Scientist: Which surface of the target does this antibody Fv cover? The target is a helix-turn-helix domain-containing protein from Paenibacillus, possibly just one domain of it.

Target sequence: MDIDNMDVKEYRKLVGIRIEELRMKYGLQKNEVAAKLGVVPGNIYNYEVGKASPPPQILVQMAELFHTTVDYLTLKTDDPSPRGETDDIDVEQLVNKVWKYKGVELTEEEKMKVYNLLKNGLDLIK

Starting Fv: VH: QVQLVQSGAEVKKPGASVKVSCRASGYAFRLFAISWVRQAPGQGLEWMGWILAYLGKTDYSQKLQGRVTMTTDTSTNTVYMELRTLQSDDTAVYYCARGVLMEDGGQRSLNLSVWGQGTTVTVSS VL: DVVMTQSPLSLPVTLGQPASISCRSSQSLVDSDGDNLLNWFQQGPGQSPRRLIYKASNRDSGVPDRFSGSGSGTDFTLKISRVEAEDVGVYYCMQALQARVTFGGGTKVEIK

Modelled complex:
Amino acid sequence: MDIDNMDVKEYRKLVGIRIEELRMKYGLQKNEVAAKLGVVPGNIYNYEVGKASPPPQILVQMAELFHTTVDYLTLKTDDPSPRGETDDIDVEQLVNKVWKYKGVELTEEEKMKVYNLLKNGLDLIK
Amino acid sequence: QVQLVQSGAEVKKPGASVKVSCRASGYAFRLFAISWVRQAPGQGLEWMGWILAYLGKTDYSQKLQGRVTMTTDTSTNTVYMELRTLQSDDTAVYYCARGVLMEDGGQRSLNLSVWGQGTTVTVSS
Amino acid sequence: DVVMTQSPLSLPVTLGQPASISCRSSQSLVDSDGDNLLNWFQQGPGQSPRRLIYKASNRDSGVPDRFSGSGSGTDFTLKISRVEAEDVGVYYCMQALQARVTFGGGTKVEIK
């Protein structure tokens, strides 16, 4: 969301955190990811700590390996879901989105009022 | 839009505890660290500690070690700071601030780019 | 911990005139890549701090170009080329090299 003006070293670290989270989600060690991507384990370490950026072809392979998108890996979205899959709506994640009503963007204050009403209603049902 | 919204002002007696919340919005909460910084009336800024949302890992200032606990709730993108055994010199405005925790050769570095609005905690008998 | 020392503590300035604030650290703030990890913050009356400068000389988004930072190693300077009324407040330097961050004592800028 705010990556356009981010320090480049900070950006690389944040990308690295997503790579590490995805690797851990699939129960893979760095050497296993390296083997699947055709790189040495030191490359995976450097990507995860933010010392290097994965080149574009490695990002594509990571997206395929981790069942996600290049947009997710590069911080363009917070949604890890692959393109074209039907996604559940996670109500708690809606708070991070820009909300519009009849084509008009809600202010943060308006959004939070509506979100809290929605959350309270859901809590009563559960 | 990146925001950190903190809970409201608190008045406490000496010996009590306070728990201040900091709710994050507009960014990927799990990727960043949240630091707490306090400012006594008329005084400068004092770092209290940080929490890394991704792992829940913390580090606290030596002065406050043993009295402070920081936690996260990733379902609500909220960080909590609890300060126990309050004394009058804990009267301050408490700020949360977002940063990226960097690691380089075993050393950690941290910047504080986005700040909450502050929470006034008054400790009086 | 890294000790940060600011001077002056109080800086009365005439509108339209320059201001200069000094910050010294007890040890070098240069990281392994050669970057100086020194930040400057502005705190207006009744407000939370706002980052102005990072890595000693880089202005944050939305910061007017009348603010500039310079220096390296242990000695750093924040300059305001022409002070405006909205610049009143307290300015803090902060070292970011160690995650146990530390702040200077602050410099109060006021219009005389």
């Amino acid at each position: 969301m705010d990556i356009d003006n981010m320090d480049v070293k900070e950006y690389r670290k944040l990308v690295g955190i997503r790579i590490e989270e995805l690797r851990m989600k699939y129960g893979l060690q760095k050497n296993e990811v390296a083997a699947k991507l055709g790189v040495v384990p030191g490359n995976i370490y450097n990507y995860e700590v933010g010392k290097a950026s994965p080149p574009p072809q490695i990002l594509v392979q990571m997206a395929e390996l981790f069942h996600t998108t290049v947009d997710y890996l590069t911080l363009k979205t917070d949604d890890p879901s692959p393109r074209g899959e039907t996604d559940d709506i996670d109500v708690e994640q809606l708070v991070n989105k820009v909300w519009k009503y009849k084509g008009v963007e809600l202010t943060e204050e308006e959004k939070m009022k509506v979100y809290n009403l929605l959350k309270n209603g859901l809590d009563l049902i559960k | 839009q990146v925001q950190l919204v903190q809970s409201g002002a608190e008045v406490k007696k000496p010996g009590a505890s306070v728990k201040v919340s900091c709710r994050a919005s507009g960014y990927a909460f799990r990727l960043f660290a949240i630091s707490w910084v306090r400012q006594a009336p008329g005084q400068g800024l004092e770092w209290m500690g940080w929490i890394l949302a991704y792992l829940g890992k913390t580090d606290y200032s030596q002065k406050l070690q043993g009295r402070v606990t920081m936690t996260t709730d990733t379902s609500t993108n909220t960080v909590y700071m609890e300060l126990r055994t309050l004394q009058s010199d804990d009267t301050a405005v408490y700020y949360c601030a977002r940063g990226v925790l960097m690691e380089d050769g075993g050393q950690r570095s941290l910047n504080l780019s986005v700040w909450g609005q502050g929470t006034t905690v008054t400790v009086s008998s | 911990d890294v000790v940060m020392t600011q001077s002056p503590l109080s800086l009365p300035v005439t509108l339209g005139q320059p201001a200069s604030i000094s910050c010294r650290s007890s040890q070098s703030l240069v990281d392994s890549d050669g970057d100086n990890l020194l930040n400057w913050f502005q705190q207006g009356p009744g407000q939370s701090p706002r980052r102005l400068i990072y890595k000693a000389s880089n202005r944050d988004s939305g910061v007017p170009d009348r603010f500039s930072g310079s220096g390296s190693g242990t000695d750093f300077t924040l300059k305001i080329s022409r002070v405006e009324a909205e610049d009143v407040g307290v300015y803090y330097c902060m070292q970011a090299l160690q995650a146990r961050v530390t702040f200077g004592g602050g410099t109060k800028v006021e219009i005389k």

Colleague: Mainly one helix, with both hydrophobic and charged side chains, and the acidic N-terminal loop leading into it. All the structures and binding effects we discuss are computed, and none is measured. I mark antibody residues HC for heavy chain or LC for light chain, numbered sequentially along each.

Scientist: How does the first mutant fare, with HC Tyr27→Phe in CDR-H1 and HC Asp104→Val in CDR-H3?

Colleague: It is predicted to be neutral. Neither original residue has a steady contact. HC Phe27 only grazes target Asp2 and Asp78, and HC Val104 grazes target Lys51, so there seems little to gain or lose. The starting design remains the parent, meaning the best so far, on which each new mutant is built.

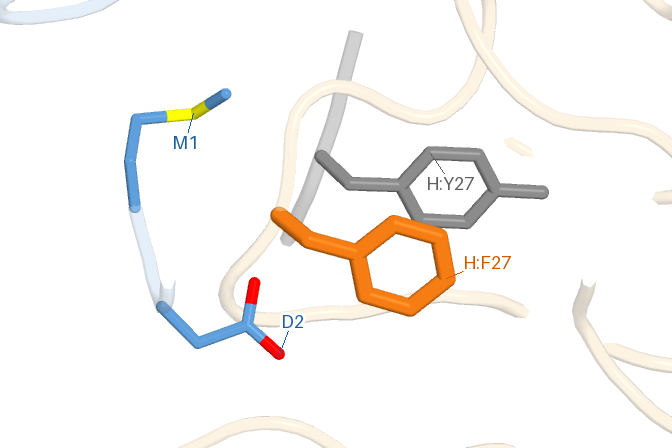
HC Tyr27→Phe near target Met1 and Asp2, with the old side chain gray, the new one orange and target residues blue. Each close-up shows one of several predicted models, with close polar atoms joined by dashes; the text follows the consensus of the predictions, so the two can differ.

Scientist: What about HC Val100→Phe in CDR-H3 with LC Lys55→Asp in CDR-L2?

Colleague: That pair is predicted to be strongly deleterious. In the parent, HC Val100 rests against target Glu10, Lys13 and Leu14, and LC Lys55 forms a salt bridge with target Asp7. The mutant cannot be placed reliably on the target, so its contacts are unknown. The ring may be too bulky, the new carboxylate may repel Asp7, or both.

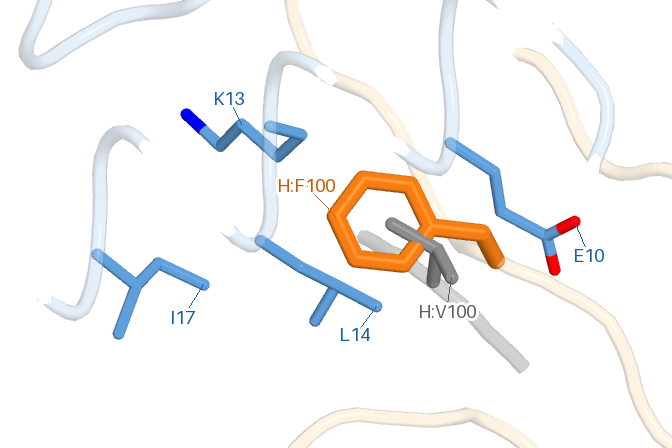
HC Val100→Phe beside target Glu10, Lys13, Leu14 and Ile17.

Scientist: And HC Arg30→Asn with HC Leu31→Gln, neighbours in CDR-H1?

Colleague: The prediction is deleterious. HC Arg30 pairs with target Glu21, which the shorter, uncharged asparagine hardly reaches. HC Leu31 lies against target Leu14, Ile17 and Arg18; glutamine stays there, hydrogen-bonding to Arg18 and the Leu14 backbone. HC Phe32 also loses target Met6. The new hydrogen bonds apparently fail to repay the lost salt bridge and hydrophobic contact.

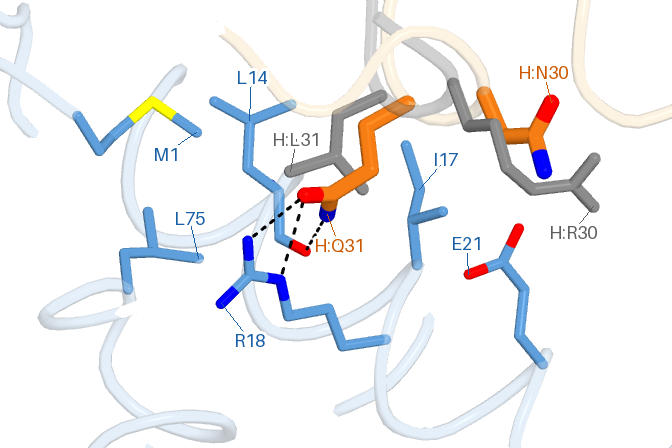
HC Leu31→Gln and HC Arg30→Asn with target Met1, Leu14, Ile17, Arg18, Glu21 and Leu75.

Scientist: Suppose HC Arg30→Trp comes with LC Asp35→Phe in CDR-L1.

Colleague: This mutant is predicted to be deleterious. The tryptophan hydrogen-bonds to target Glu21 in place of the salt bridge. LC Asp35 pairs with target Lys9, whereas phenylalanine finds no lasting partner. Each mutation removes a charge pair, so either could be responsible.

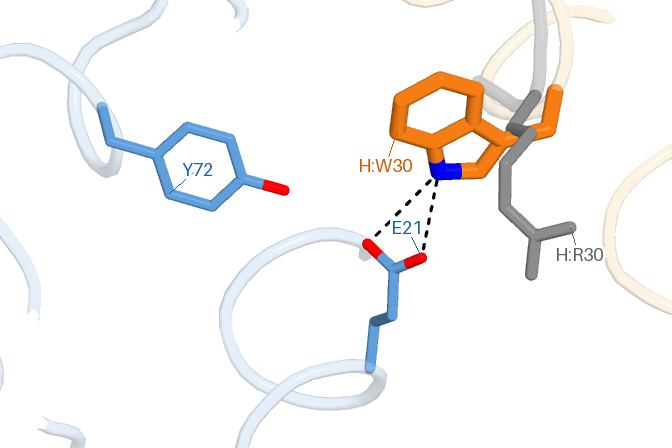
HC Arg30→Trp with target Glu21 and Tyr72.

Scientist: What happens with HC Arg30→Leu and, in CDR-L1, LC Asp33→Met?

Colleague: A deleterious effect is predicted. The leucine merely brushes target Glu21, and the methionine lies against target Lys9 where aspartate makes a salt bridge. Nonpolar contact seems a poor substitute for complementary charge at one or both sites.

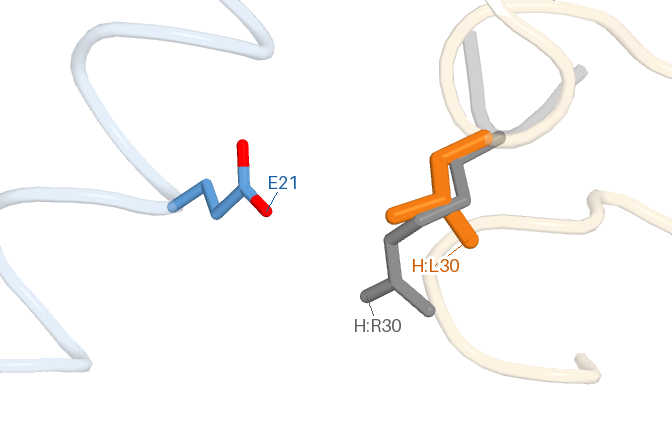
HC Arg30→Leu beside target Glu21.

Scientist: Take LC Ser32→Met and LC Asp35→Ser, both in CDR-L1.

Colleague: Together they are predicted to be deleterious. LC position 32 has no stable contact before or after, while LC Ser35 gives up the salt bridge to target Lys9. That loss is the likelier cause, even though an unfavorable approach between LC Lys55 and target Lys9 also disappears.

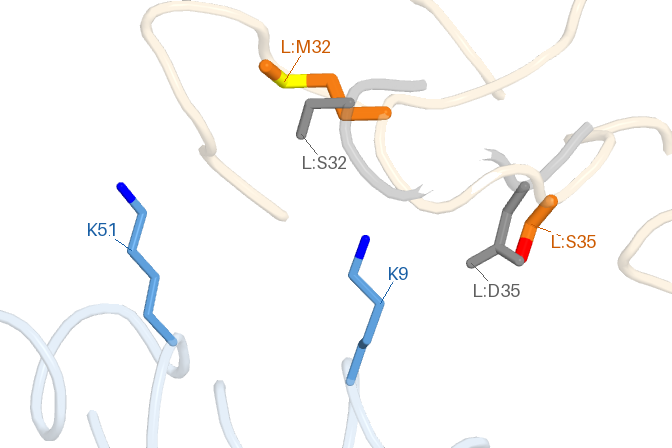
LC Asp35→Ser and LC Ser32→Met with target Lys9 and Lys51.

Scientist: What does the framework mutation LC Tyr54→Phe do?

Colleague: It comes out neutral in the prediction. Tyrosine only skims target Asp7, and phenylalanine makes no steady contact, suggesting that the hydroxyl contributes little. The parent is still the starting design.

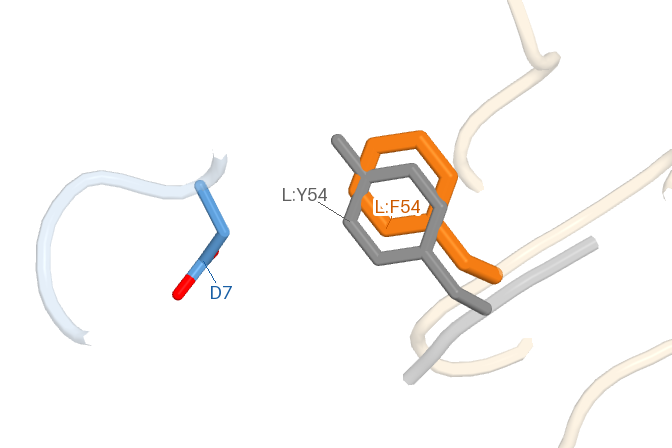
LC Tyr54→Phe near target Asp7.

Scientist: And HC Tyr27→Leu on its own?

Colleague: That is predicted to be beneficial, and it becomes the parent. Where tyrosine has no settled contact, leucine nestles against the target loop at Lys76, Thr77 and Asp78. The backbone of HC Ala28 gains a hydrogen bond to target Asp78, although HC Tyr54 loses target Glu20. The gain plausibly comes from CDR-H1 settling against this additional loop, which need not require leucine specifically.

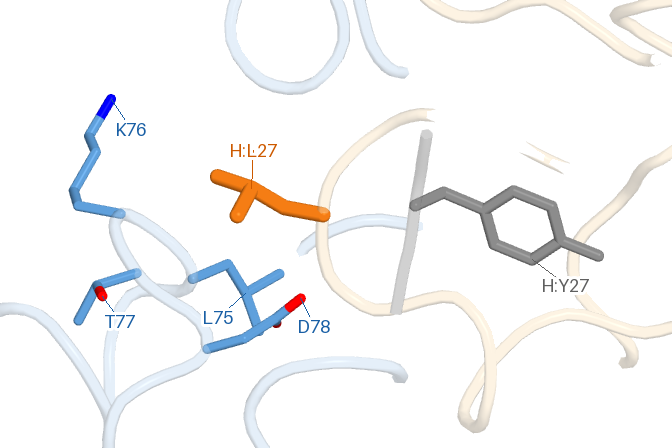
HC Tyr27→Leu beside target Leu75, Lys76, Thr77 and Asp78.

Scientist: How about LC Asp31→Tyr with LC Asp35→Phe in CDR-L1?

Colleague: The predicted effect is deleterious. Both aspartates form salt bridges with target Lys9; the tyrosine holds no contact and the phenylalanine scarcely meets it. HC Val2 and HC Arg98 also let go of target Asp2. Aromatic rings seem unable to replace the acidic cluster around that lysine's positive charge.

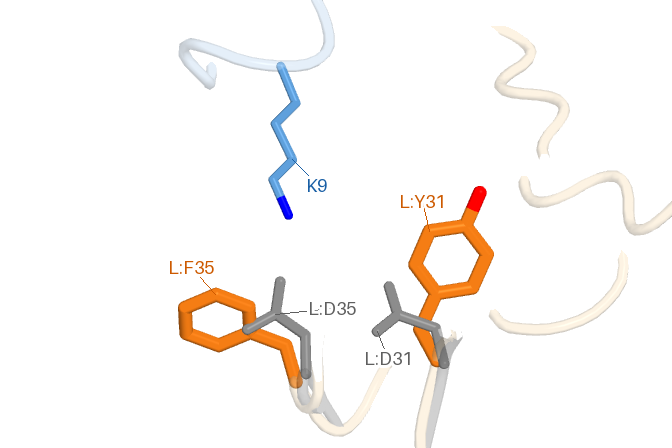
LC Asp35→Phe and LC Asp31→Tyr around target Lys9, with the parent overlaid on the new pose.

Scientist: Next is HC Tyr54→Arg in CDR-H2 with LC Asp60→Ser in CDR-L2.

Colleague: This pair is predicted to be beneficial, and both mutations carry forward. Arginine keeps the tyrosine's contact with target Ile17 and adds a salt bridge to target Glu21, as suits a long side chain with a charged tip. HC Ser25 also meets target Glu108. LC position 60 has no steady contact either way, so the arginine is the more visible explanation, but its effect is not isolated.

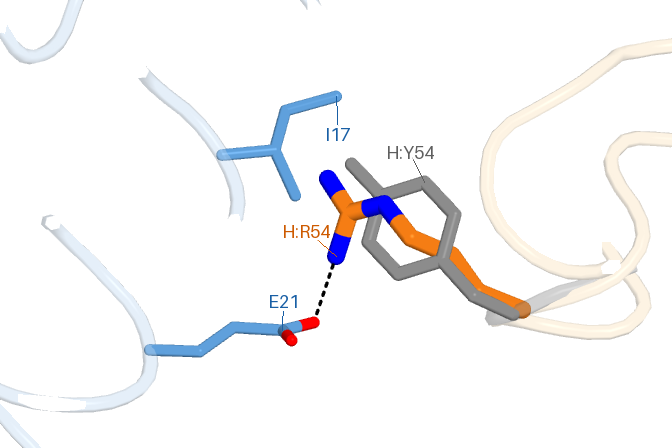
HC Tyr54→Arg with target Ile17 and Glu21, the parent overlaid on the new pose.

Scientist: What follows from HC Leu27→Tyr plus HC Ile34→Trp, both in CDR-H1?

Colleague: They are predicted to be beneficial, and this mutant is the new parent. The restored tyrosine now lies against target Lys76, Thr77 and Asp78, just as leucine does. Neither residue at HC position 34 holds a target contact. Elsewhere, HC Arg98 gains a salt bridge to target Asp4 and a hydrogen bond to its backbone, and HC Val100 reaches target Met6, while HC Arg54 loses its bridge to target Glu21. Tryptophan may reshape the loops from within, though the mutations' effects cannot be separated.

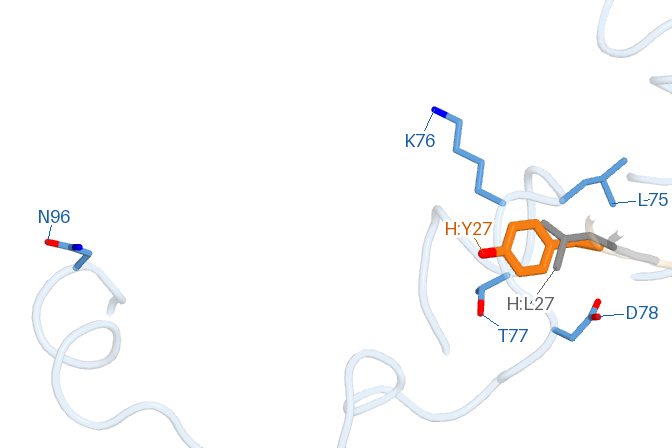
HC Leu27→Tyr with target Leu75, Lys76, Thr77, Asp78 and Asn96.

Scientist: Consider HC Leu31→Lys with LC Tyr54→Ser.

Colleague: The prediction is strongly deleterious. Lysine keeps the leucine's contacts with target Leu14, Ile17 and Arg18 and even bridges to target Glu21, but it brings positive charge close to Arg18. The serine loses the tyrosine's glancing contacts with target Met1, Asp2 and Asp7. Charge on a hydrophobic patch, next to a like charge, is probably costly, and the missing ring may matter too.

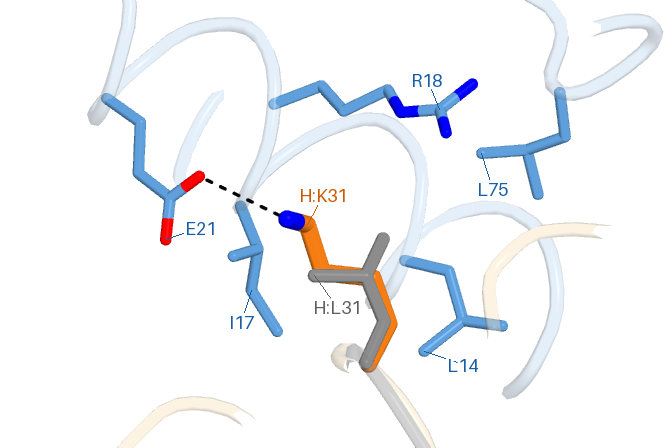
HC Leu31→Lys among target Leu14, Ile17, Arg18, Glu21 and Leu75.

Scientist: And HC Leu31→Thr with its neighbour HC Phe32→Tyr?

Colleague: This too is predicted to be strongly deleterious. Threonine retains target Leu14 and Ile17 but loses Arg18, while tyrosine keeps the phenylalanine's contacts with target Met6 and Leu14. HC Arg98 switches from target Asp4 to Asp2, and HC Val100 leaves target Met6. Both mutations bring hydroxyls to a hydrophobic surface, where shedding their water may be expensive.

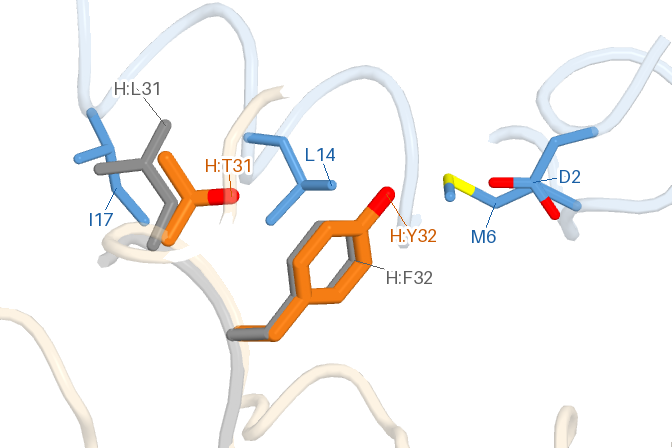
HC Leu31→Thr and HC Phe32→Tyr with target Asp2, Met6, Leu14 and Ile17, the parent overlaid on the new pose.

Scientist: What of HC Gly26→Lys in CDR-H1 and HC Ser113→Thr in CDR-H3?

Colleague: They are predicted to be deleterious. HC position 26 trades a faint contact with target Asp78 for one with Asp4. Threonine still touches target Asn5 but lacks the serine's hydrogen bond to its backbone. That bond may be the cost, or CDR-H1 may need glycine's flexibility.

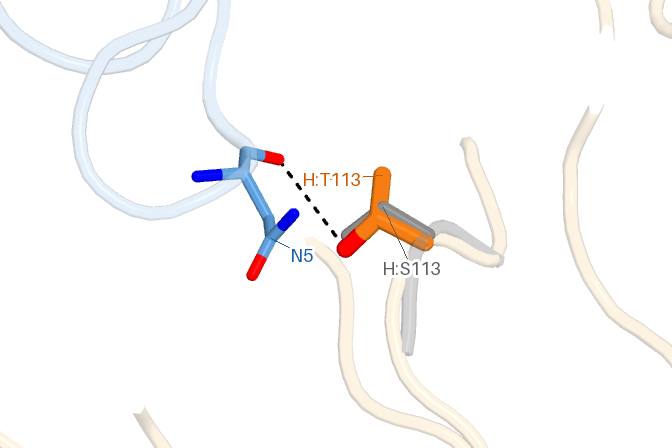
HC Ser113→Thr beside target Asn5, with the parent overlaid on the new pose.

Scientist: How does HC Leu31→Phe do alongside HC Glu103→Asp in CDR-H3?

Colleague: Deleterious, according to the prediction. Phenylalanine keeps the leucine's partners and adds target Glu21 and Leu75, while either acid at HC position 103 only brushes target Lys13. The contacts don't explain this result; touching more residues need not mean fitting better.

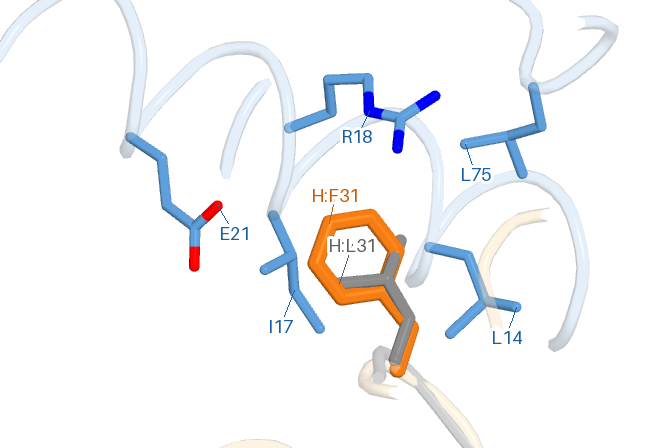
HC Leu31→Phe among target Leu14, Ile17, Arg18, Glu21 and Leu75.

Scientist: And HC Arg98→Trp alone, in CDR-H3?

Colleague: It is predicted to be deleterious. Arginine engages both the carboxylate and the backbone of target Asp4, whereas tryptophan leans on target Asn5. LC Arg51 gains a hydrogen bond to the Asn5 backbone, apparently too little compensation. This acidic loop seems to favor a positive partner here.

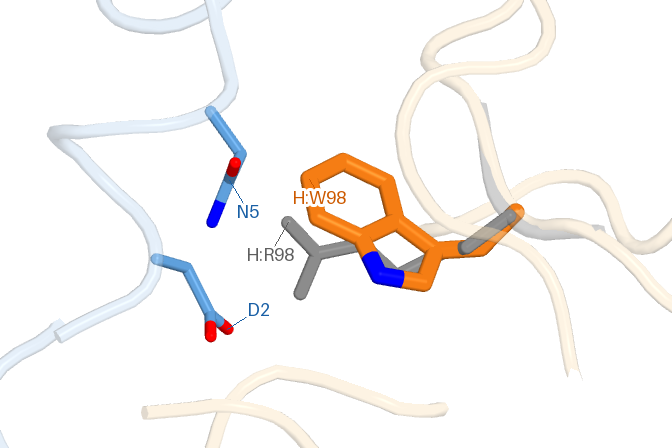
HC Arg98→Trp near target Asp2 and Asn5, with the parent overlaid on the new pose.

Scientist: What does HC Val100→Asn do?

Colleague: The predicted outcome is deleterious. Valine sits against target Met6, Glu10 and Leu14, and asparagine loses Leu14. HC Leu31 also loses target Arg18, although HC Asn111 gains a hydrogen bond to target Glu10. A polar amide probably suits this largely hydrophobic spot less well than compact, nonpolar valine.

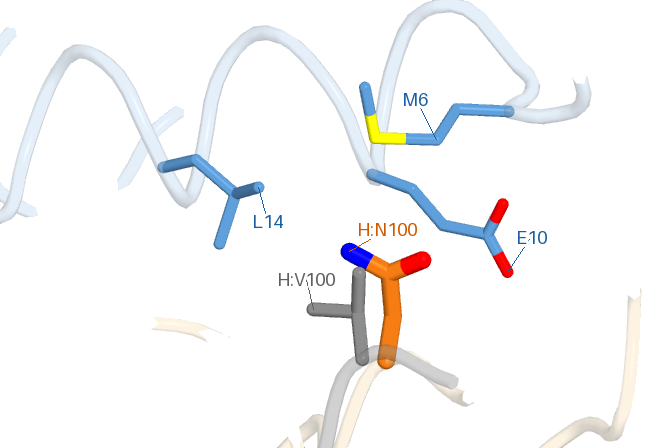
HC Val100→Asn with target Met6, Glu10 and Leu14, the parent overlaid on the new pose.

Scientist: Which design is best overall?

Colleague: The current parent, which differs from the start by HC Ile34→Trp, HC Tyr54→Arg and LC Asp60→Ser, with HC position 27 back at tyrosine. Together these mutations are predicted to be strongly beneficial, and the interface is modelled with confidence.

Final Fv: VH: QVQLVQSGAEVKKPGASVKVSCRASGYAFRLFAWSWVRQAPGQGLEWMGWILARLGKTDYSQKLQGRVTMTTDTSTNTVYMELRTLQSDDTAVYYCARGVLMEDGGQRSLNLSVWGQGTTVTVSS VL: DVVMTQSPLSLPVTLGQPASISCRSSQSLVDSDGDNLLNWFQQGPGQSPRRLIYKASNRSSGVPDRFSGSGSGTDFTLKISRVEAEDVGVYYCMQALQARVTFGGGTKVEIK

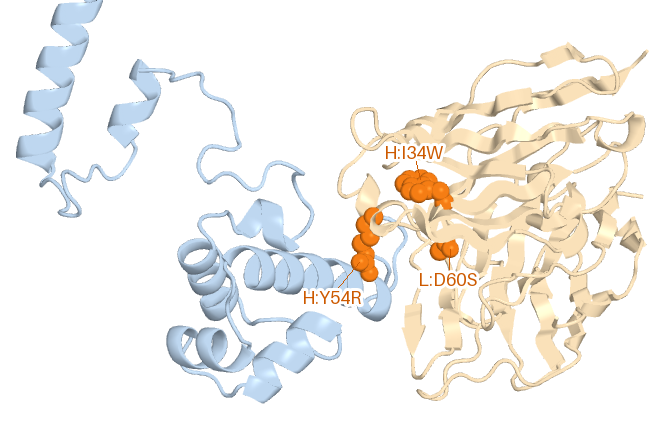
The final complex, with the target pale blue, the binder pale orange and side chains that differ from the start as orange spheres.

Scientist: So what does this target want from a binder?

Colleague: The predictions favor a hydrophobic centre with complementary charges around it. HC Leu31, Phe32 and Val100 cover the target's Met6, Leu14 and Ile17, and HC Arg54 also rests on Ile17. Around them, acidic LC Asp31, Asp33 and Asp35 surround target Lys9, while basic side chains meet the target's acids: HC Arg30 at Glu21, HC Arg98 at Asp4, LC Arg51 at Asp2 and LC Lys55 at Asp7.

At the edges, they favor a small hydrogen-bonding residue, HC Ser113, at target Asn5, and CDR-H1 lying against the target loop from Lys76 to Asp78. Leucine at HC position 27 makes that contact, as does tyrosine in the design carrying HC Trp34.

They argue against polar or bulkier residues at HC positions 31 and 100, and against trading the salt bridges of HC Arg30, HC Arg98 or the CDR-L1 aspartates for uncharged side chains. Most of that evidence comes from paired mutations, so the clearest predicted preferences are nonpolar valine over asparagine at HC position 100 and positive arginine over tryptophan at HC position 98.